# Nanobody mutations against a phage tail assembly protein

The target is a phage tail assembly protein from Acetobacteraceae.

Target sequence: MTAPVVNGAATPATTPAASAAVARPDRPTLPAGAEYLADGSVKVTLQYPVEQKSIVNGTPQTEQVGSIVLNRLKGRGITEMLNAQGEGNRIRAMLEASAGMTGPKADALLGDMDGADFLLLSEVASTFLKRGAKTGQSS

Starting nanobody, numbered sequentially along the chain: QVQLVESGGGLVQAGGSLRLSCAASGIPLILATSAWYRQDPGKQRALVARIKLAGTTEYDDSVKGRFTISRDNAKNTVHLQMNSLKPEDTAVYYCNAYSVVLLKDYWGQGTQVTVSS

Predicted starting complex, target first:
């Protein structure tokens, strides 16, 4: 698999381009609003951006959050999720671990998010938890 | 404690329809990936249809256009509407839910679907 070639200075292929979903059959199909990035993480575009307010050097700031990048969970993220108390907190912990964010600002972001966007993020993150299709009794 | 209870299976003539239902307790299906699998004698269970947290659906190629998976979050049920049934659809159908809060797959006991020619 070759990388796209610049005329006169071709870069040797890499592959994967495409890692294109075709080249990686274990790579789940993403819902609308989500797309794979080159490193295998997933960018989820929010339909309803979240306004976050903060204080920077004593000055109030307002920013829009229009997308979240989710990564595969590591064991620490799984542990944090399982240690969280209550179903809602477990989902929040999963999303925070996948997005690599923590603390009151992260809690506020997820808490202010539209429910449809929250469920879209949760769907994408949960895809990272699956190892493969289950066919019933293991052989 | 999580339980999945299937219903709606039975005997039907080819070309007919059935609606399978799966009632879940102990797990909110809005926080689960729900699916229907089928099992033929001597074989592993195979995915028929899946519905994910945001409502994204996936179907085996053999049932596309004939089967529809849906979830009723208020009743905490998932359904499989099976239309234009063929004898090849005869199998035991199992409800499956993967809970993202419990990190575990759950299975029902199965319901028999038999399609006669």
């Amino acid at each position: 698999m070759t990388a796209p070639v610049v005329n006169g200075a071709a870069t040797p292929a890499t592959t994967p381009a495409a890692s294109a979903a075709v080249a990686r059959p274990d790579r789940p199909t993403l819902p609308a609003g989500a797309e794979y990035l080159a490193d295998g993480s997933v960018k989820v575009t929010l339909q309803y951006p979240v306004e976050q307010k903060s204080i920077v050097n004593g000055t109030p700031q307002t920013e829009q959050v229009g997308s979240i990048v989710l990564n595969r969970l590591k064991g620490r993220g799984i542990t944090e999720m399982l240690n969280a108390q209550g179903e809602g907190n477990r989902i929040r912990a999963m999303l925070e671990a996948s997005a690599g964010m923590t603390g009151p600002k992260a809690d506020a972001l997820l808490g202010d998010m539209d429910g449809a966007d929250f469920l879209l993020l949760s769907e994408v993150a949960s895809t990272f938890l699956k190892r493969g299709a289950k066919t019933g009794q293991s052989s | 404690q999580v339980q999945l209870v299937e219903s709606g299976g039975g005997l039907v003539q080819a070309g007919g329809s059935l609606r399978l239902s799966c009632a879940a307790s102990g797990i909110p299906l809005i926080l689960a990936t729900s699916a229907w699998y089928r099992q033929d004698p001597g074989k592993q269970r195979a995915l028929v249809a899946r519905i994910k947290l945001a409502g994204t659906t996936e179907y085996d190629d053999s049932v596309k256009g004939r089967f529809t998976i849906s979830r009723d979050n208020a009743k905490n049920t998932v359904h499989l509407q099976m239309n234009s049934l063929k004898p090849e659809d005869t199998a035991v159908y199992y409800c499956n839910a993967y809970s993202v809060v419990l990190l575990k797959d759950y299975w029902g006991q199965g319901t028999q679907v038999t399609v006669s020619s």

All structures and binding outcomes here come from computation, not measurement.

## 1. Tyr98 to Val

The first design changes Tyr98 in the nanobody's CDR3 to Val. The tyrosine rests against the target's Leu129. The mutation is predicted to weaken binding, and the starting design stays. The complex cannot be modelled with confidence, so the valine's contacts are unknown; it may be too short to replace the ring.

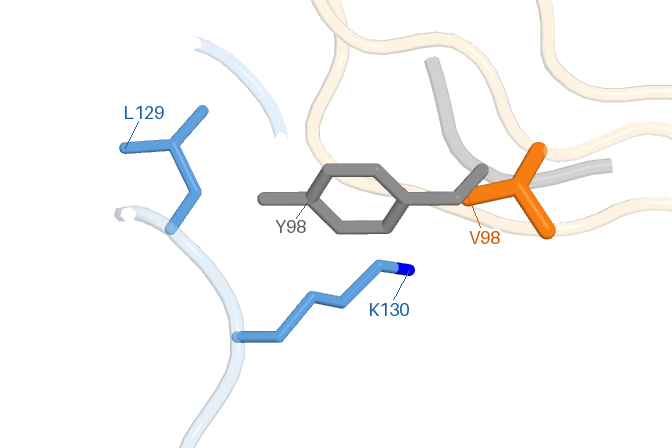
Tyr98 to Val near Leu129 and Lys130, with the old side chain in gray, the new one in orange and target residues in blue. Throughout, dashed lines are the polar contacts of just the one model drawn; a bond that most other predictions lack is treated as absent in the text.

## 2. Leu31 to Tyr

Leu31 in CDR1, which only grazes the target's Glu87 and Ile91, becomes Tyr. This is predicted to improve binding, making it the best design so far. The tyrosine lies against both residues, probably because its larger, flat side chain fills space that leucine leaves open.

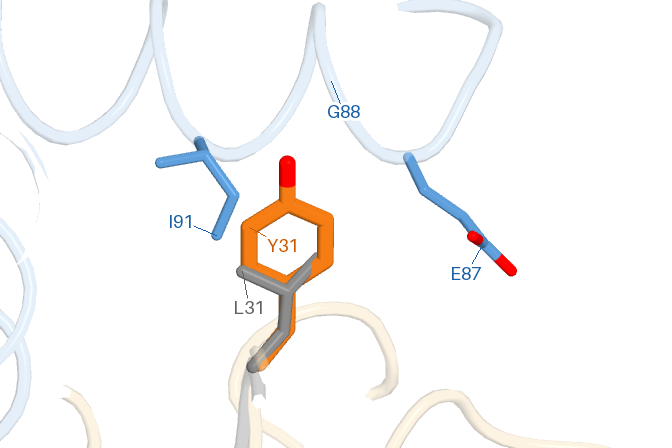
Leu31 to Tyr, with target residues Glu87, Gly88 and Ile91.

## 3. Val100 to Leu

In CDR3, Val100 sits against the target's Ile91, Met94 and Ser126, and is mutated to Leu. The change is predicted to be damaging and is dropped. Leucine touches the same residues, so the contacts do not explain the loss. The compact, branched valine may simply fit this largely nonpolar site better.

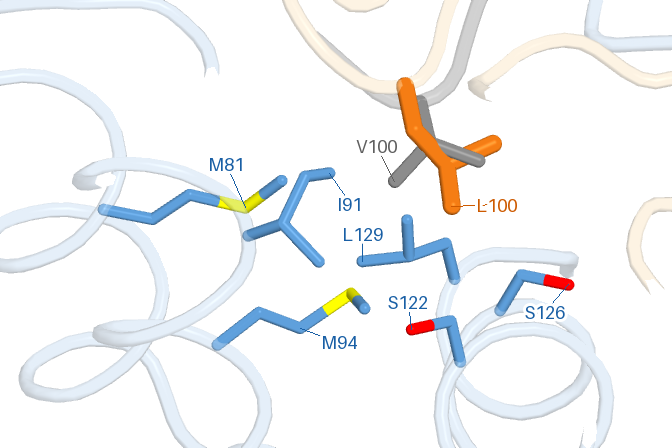
Val100 to Leu, with target residues including Ile91, Met94 and Ser126.

## 4. Leu103 to Asn

This design replaces Leu103 in CDR3 with Asn. The leucine meets a hydrophobic patch formed by the target's Met81, Leu82 and Leu129. The mutation is predicted to impair binding, so Leu103 stays.

Asparagine makes no lasting contact, and the nanobody shifts. Its Val100 leaves the target's Met94, its Val101 reaches Met81, and its Gln44 and Ser99 form hydrogen bonds to Gln137 and Glu87, respectively. These gains apparently cannot offset the loss of a nonpolar anchor.

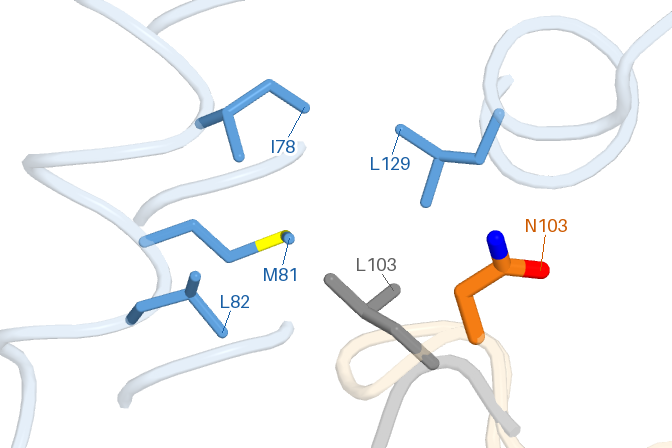
Leu103 to Asn, with target residues Ile78, Met81, Leu82 and Leu129.

## 5. Tyr31 to Phe

Mutating Tyr31 to Phe removes the hydroxyl from the CDR1 ring that touches the target's Glu87 and Ile91. The mutation is predicted to be tolerated but offers no gain, and tyrosine is retained. Phenylalanine keeps the contact with Ile91 and loses that with Glu87, suggesting that the ring matters more than the hydroxyl.

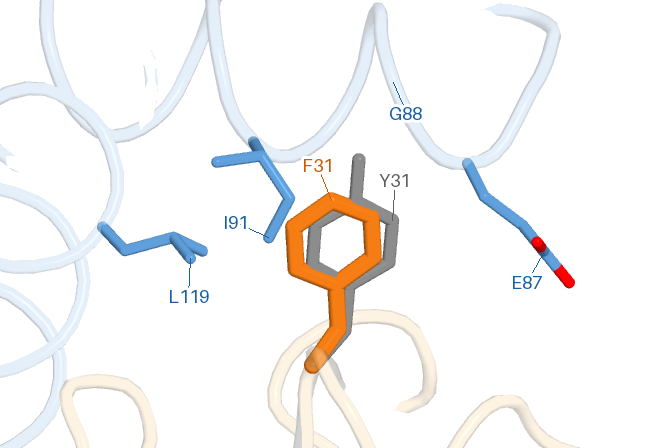
Tyr31 to Phe, with target residues including Glu87 and Ile91.

## 6. Val101 to Trp

Val101 in CDR3 becomes Trp. The valine contacts the target's Glu87, Arg90 and Ile91, and its backbone forms a hydrogen bond to Arg90. This mutation is predicted to weaken binding severely and is discarded.

Tryptophan keeps the hydrogen bond and the contacts with Glu87 and Arg90, but not with Ile91. The nanobody moves, and its Tyr31 separates from the target's Glu87. The indole ring is probably too bulky to sit here without displacing its neighbours.

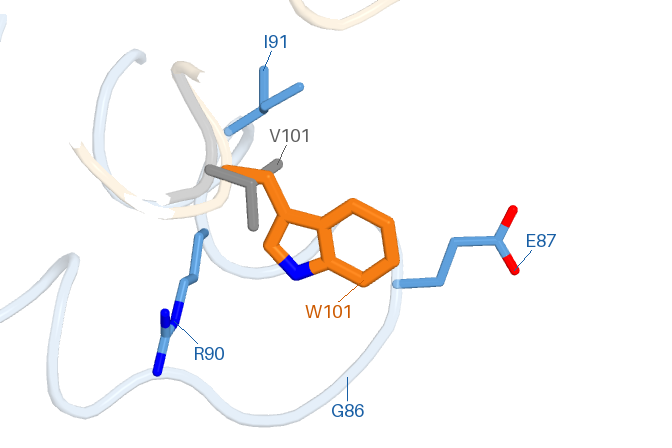
Val101 to Trp, with target residues Gly86, Glu87, Arg90 and Ile91.

## 7. Tyr98 to Trp

In the best design so far, Tyr98 of CDR3 leans on the target's Lys130. Changing it to Trp is predicted to be advantageous, and the mutation is carried forward alongside Tyr31.

Tryptophan spans both Leu129 and Lys130 of the target, although the nanobody's Leu103 loses touch with Met81. The broader ring likely covers more of the nonpolar surface offered by the leucine and the lysine's hydrocarbon chain.

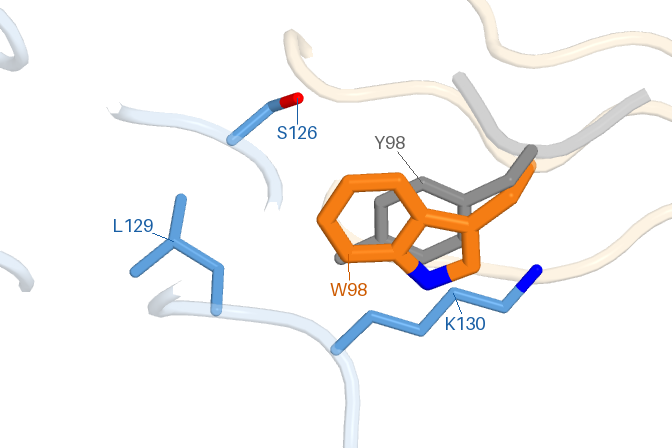
Tyr98 to Trp, with target residues Ser126, Leu129 and Lys130.

## 8. Trp98 to Ser

Trp98, lying across the target's Leu129 and Lys130, is next changed to Ser. The substitution is predicted to impair binding, and tryptophan remains. Serine forms a hydrogen bond to Lys130, and the nanobody's Leu103 regains the target's Met81. As with valine, a small side chain seems unable to stand in for the ring, even with a polar bond added.

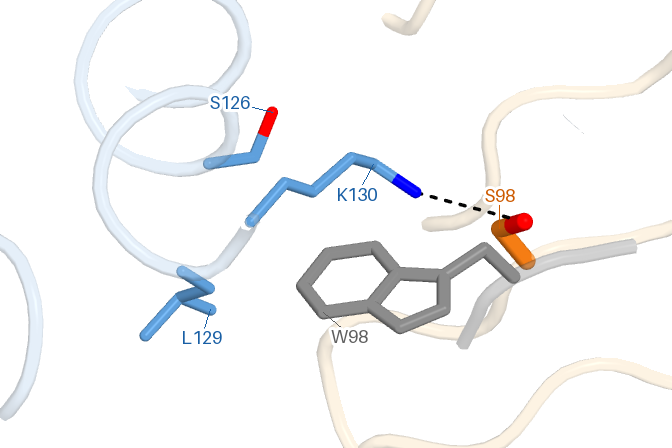
Trp98 to Ser, with target residues Ser126, Leu129 and Lys130.

## 9. Pro28 to Leu

Pro28 in CDR1 touches the target's Glu87 and is replaced by Leu. Predicted binding is essentially unchanged, so the proline stays. Leucine meets the same glutamate and nothing further, which suggests that this contact does not depend on proline's shape or rigidity.

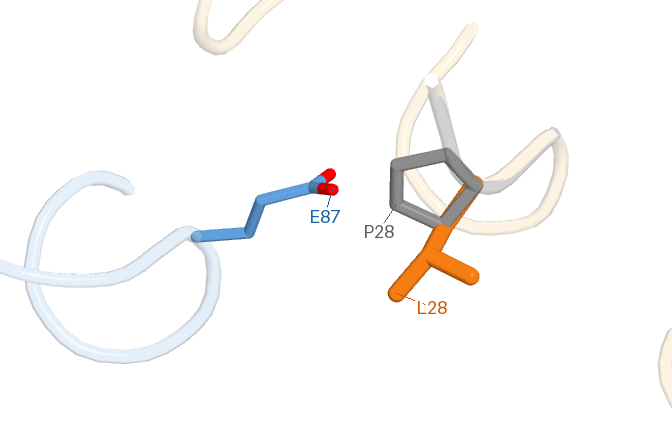
Pro28 to Leu, with target residue Glu87.

## 10. Thr33 to Ile

This design changes Thr33, a CDR1 residue with no consistent hold on the target, to Ile. The mutation is predicted to be neutral and is not adopted. Isoleucine reaches the target's Lys130, and the nanobody's Lys52 now touches Thr127. These added contacts with polar residues appear to contribute little.

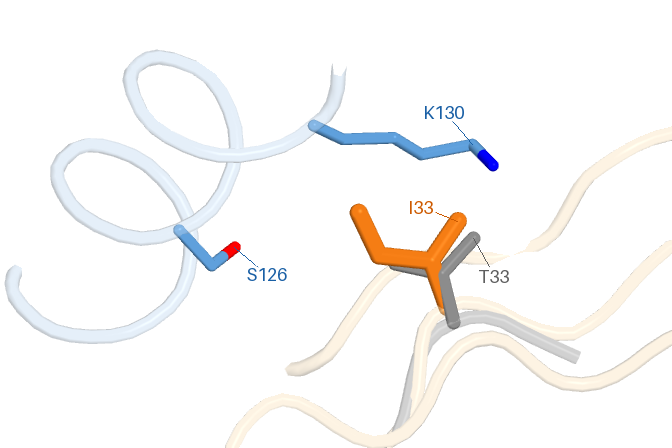
Thr33 to Ile, with target residues Ser126 and Lys130.

## 11. Leu53 to Pro

Leu53 in CDR2 becomes Pro. The leucine lies along the target's helix at Ser122 and Glu123, with a backbone hydrogen bond to Glu123. The change is predicted to be highly damaging, and Leu53 is kept.

Proline still touches Glu123 but loses Ser122 and the hydrogen bond. The nanobody's Tyr31 trades the target's Glu87 for Leu119, its Val100 leaves Ile91, and its Leu103 gains Met81. Proline has no backbone NH to donate and constrains the loop, so both the missing bond and an altered fit probably contribute.

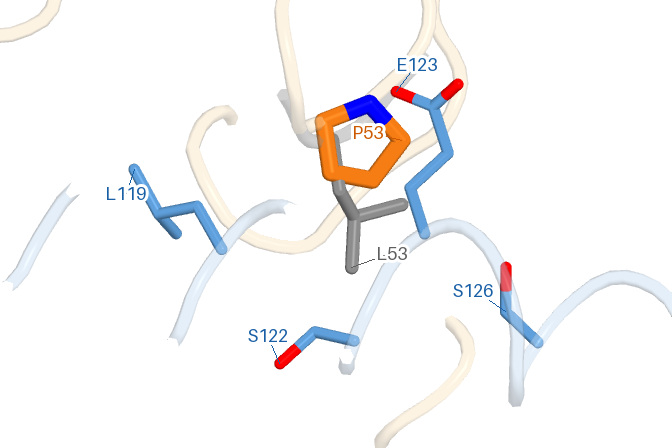
Leu53 to Pro, with target residues including Ser122 and Glu123.

## 12. Val101 to Gly

Here Val101 of CDR3, which rests against the target's Glu87, Arg90 and Ile91, is mutated to Gly. The mutation is predicted to strengthen binding and joins Tyr31 and Trp98 in the best design so far.

Glycine engages the target only through a backbone hydrogen bond to Arg90. Elsewhere, the nanobody's Tyr31 reaches the target's Leu119, its Trp98 reaches Ser126, and its Ser99 forms a hydrogen bond to Glu87. Together with the tryptophan result, this suggests that bulk at position 101 gets in the way, whereas a small, flexible residue lets the loops settle closer.

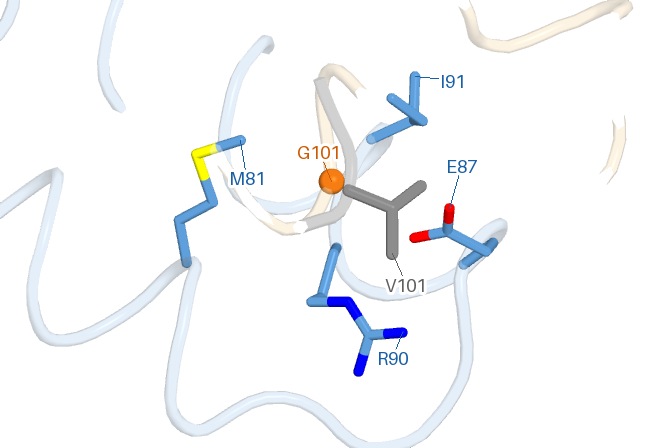
Val101 to Gly, with target residues Met81, Glu87, Arg90 and Ile91.

## 13. Trp98 to Leu

Trp98 now covers the target's Ser126, Leu129 and Lys130. Replacing it with Leu is predicted to weaken binding, so the mutation is set aside. Leucine merely brushes Lys130. Hydrophobicity alone seems insufficient here, and the variants at this position all point to the reach and flat face of a large aromatic ring.

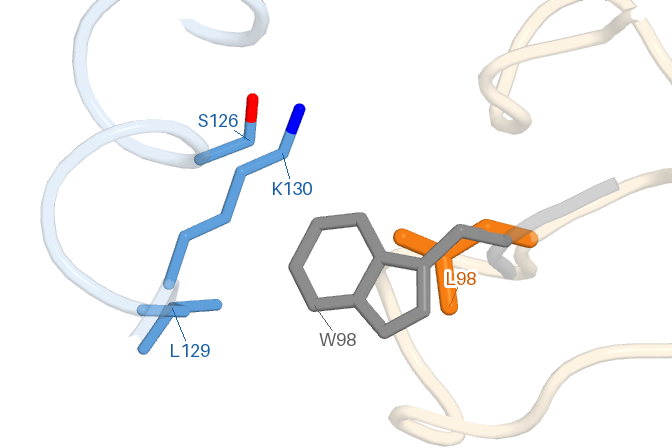
Trp98 to Leu, with target residues Ser126, Leu129 and Lys130.

## 14. Leu103 to Arg

Leu103 in CDR3, at this stage nestled among the target's Ile78, Met81, Leu82 and Leu129, is changed to Arg. This is predicted to impair binding, and leucine again remains.

Arginine retains only Leu129. The nanobody's Leu102 picks up the target's Arg90, while its Trp98 loses Ser126. Like asparagine, the charged arginine is probably too polar for this hydrophobic patch.

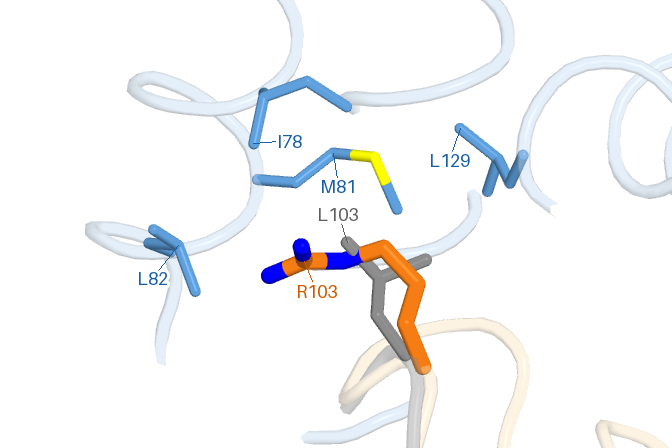
Leu103 to Arg, with target residues Ile78, Met81, Leu82 and Leu129.

## 15. Tyr31 to Phe

The mutation of Tyr31 to Phe recurs, now with Trp98 and Gly101 present and the tyrosine touching the target's Glu87, Ile91 and Leu119. It is predicted to leave binding about the same, and Tyr31 stays. Phenylalanine preserves these contacts and also meets the target's Phe118. In both settings, the hydroxyl appears dispensable.

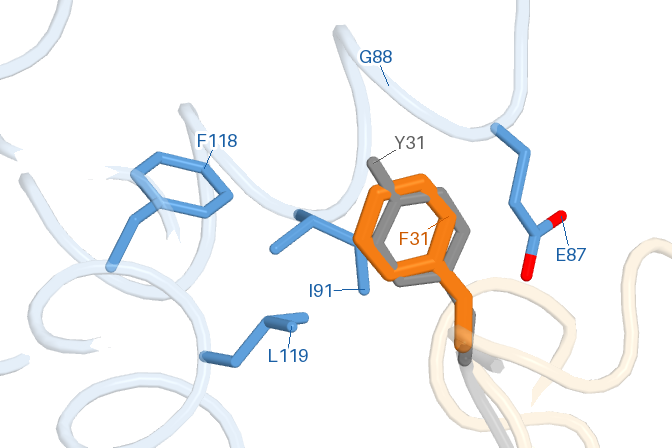
Tyr31 to Phe, with target residues including Glu87, Ile91, Phe118 and Leu119.

## 16. Leu53 to Phe

Leu53 in CDR2, which contacts the target's Ser122 and Glu123 and bonds to Glu123 through its backbone, becomes Phe. The mutation is predicted to impair binding greatly and is not kept.

Phenylalanine maintains these interactions and extends to the target's Ile91, but the nanobody's Pro28 loses Glu87 and its Tyr31 loses Leu119. The ring may crowd CDR1. Since the hydrogen bond survives here, the proline and phenylalanine results together suggest that leucine's shape matters too.

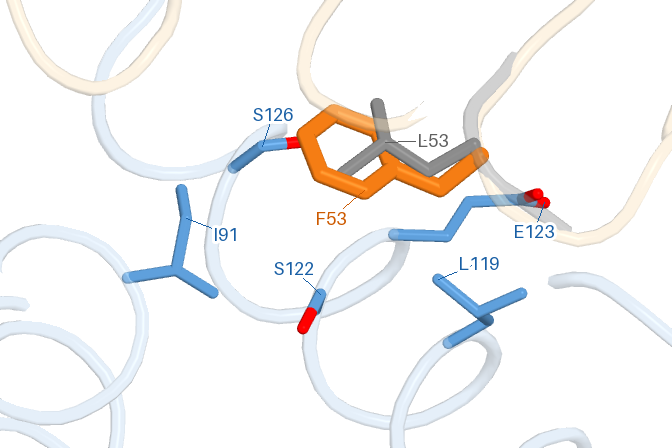
Leu53 to Phe, with target residues including Ile91, Leu119, Ser122 and Glu123.

## The best design

The best design overall is design 12, which carries Leu31 to Tyr, Tyr98 to Trp and Val101 to Gly. It is predicted to bind far more strongly than the starting nanobody, and its interface is modelled with confidence.

Final sequence: QVQLVESGGGLVQAGGSLRLSCAASGIPLIYATSAWYRQDPGKQRALVARIKLAGTTEYDDSVKGRFTISRDNAKNTVHLQMNSLKPEDTAVYYCNAWSVGLLKDYWGQGTQVTVSS

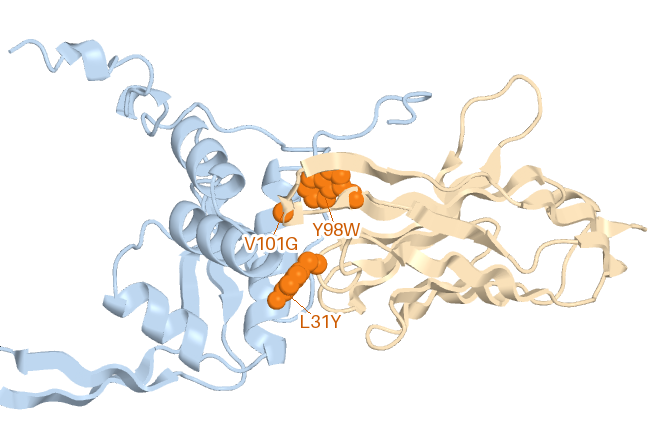
The final complex, with the target in pale blue, the nanobody in pale orange and the side chains that differ from the start as orange spheres.

## What the target wants from a binder

On this mostly helical surface, the predictions favor aromatic rings at two nanobody positions. Position 31 takes Tyr or Phe against the target's Glu87, Ile91 and Leu119. Position 98 does best with Trp across the target's Ser126, Leu129 and Lys130.

Elsewhere in CDR3, they favor Val100 against the target's Ile91 and Met94, Gly101 with its backbone bonded to the target's Arg90, and Leu103 in the hydrophobic patch around the target's Met81 and Leu82. In CDR2, they favor keeping Leu53, whose backbone joins that of Ala54 and the neighbouring Thr56 in hydrogen bonding to the target's Glu123. The mutations tried at nanobody positions 28 and 33 make little predicted difference.

The predictions argue against small or aliphatic residues at nanobody position 98, polar or charged ones at 103, added bulk at 100 and especially 101, and Pro or Phe at 53. A new contact is not enough by itself: the favored side chains are those that appear to fit their own site while leaving the neighbouring loops seated on the target.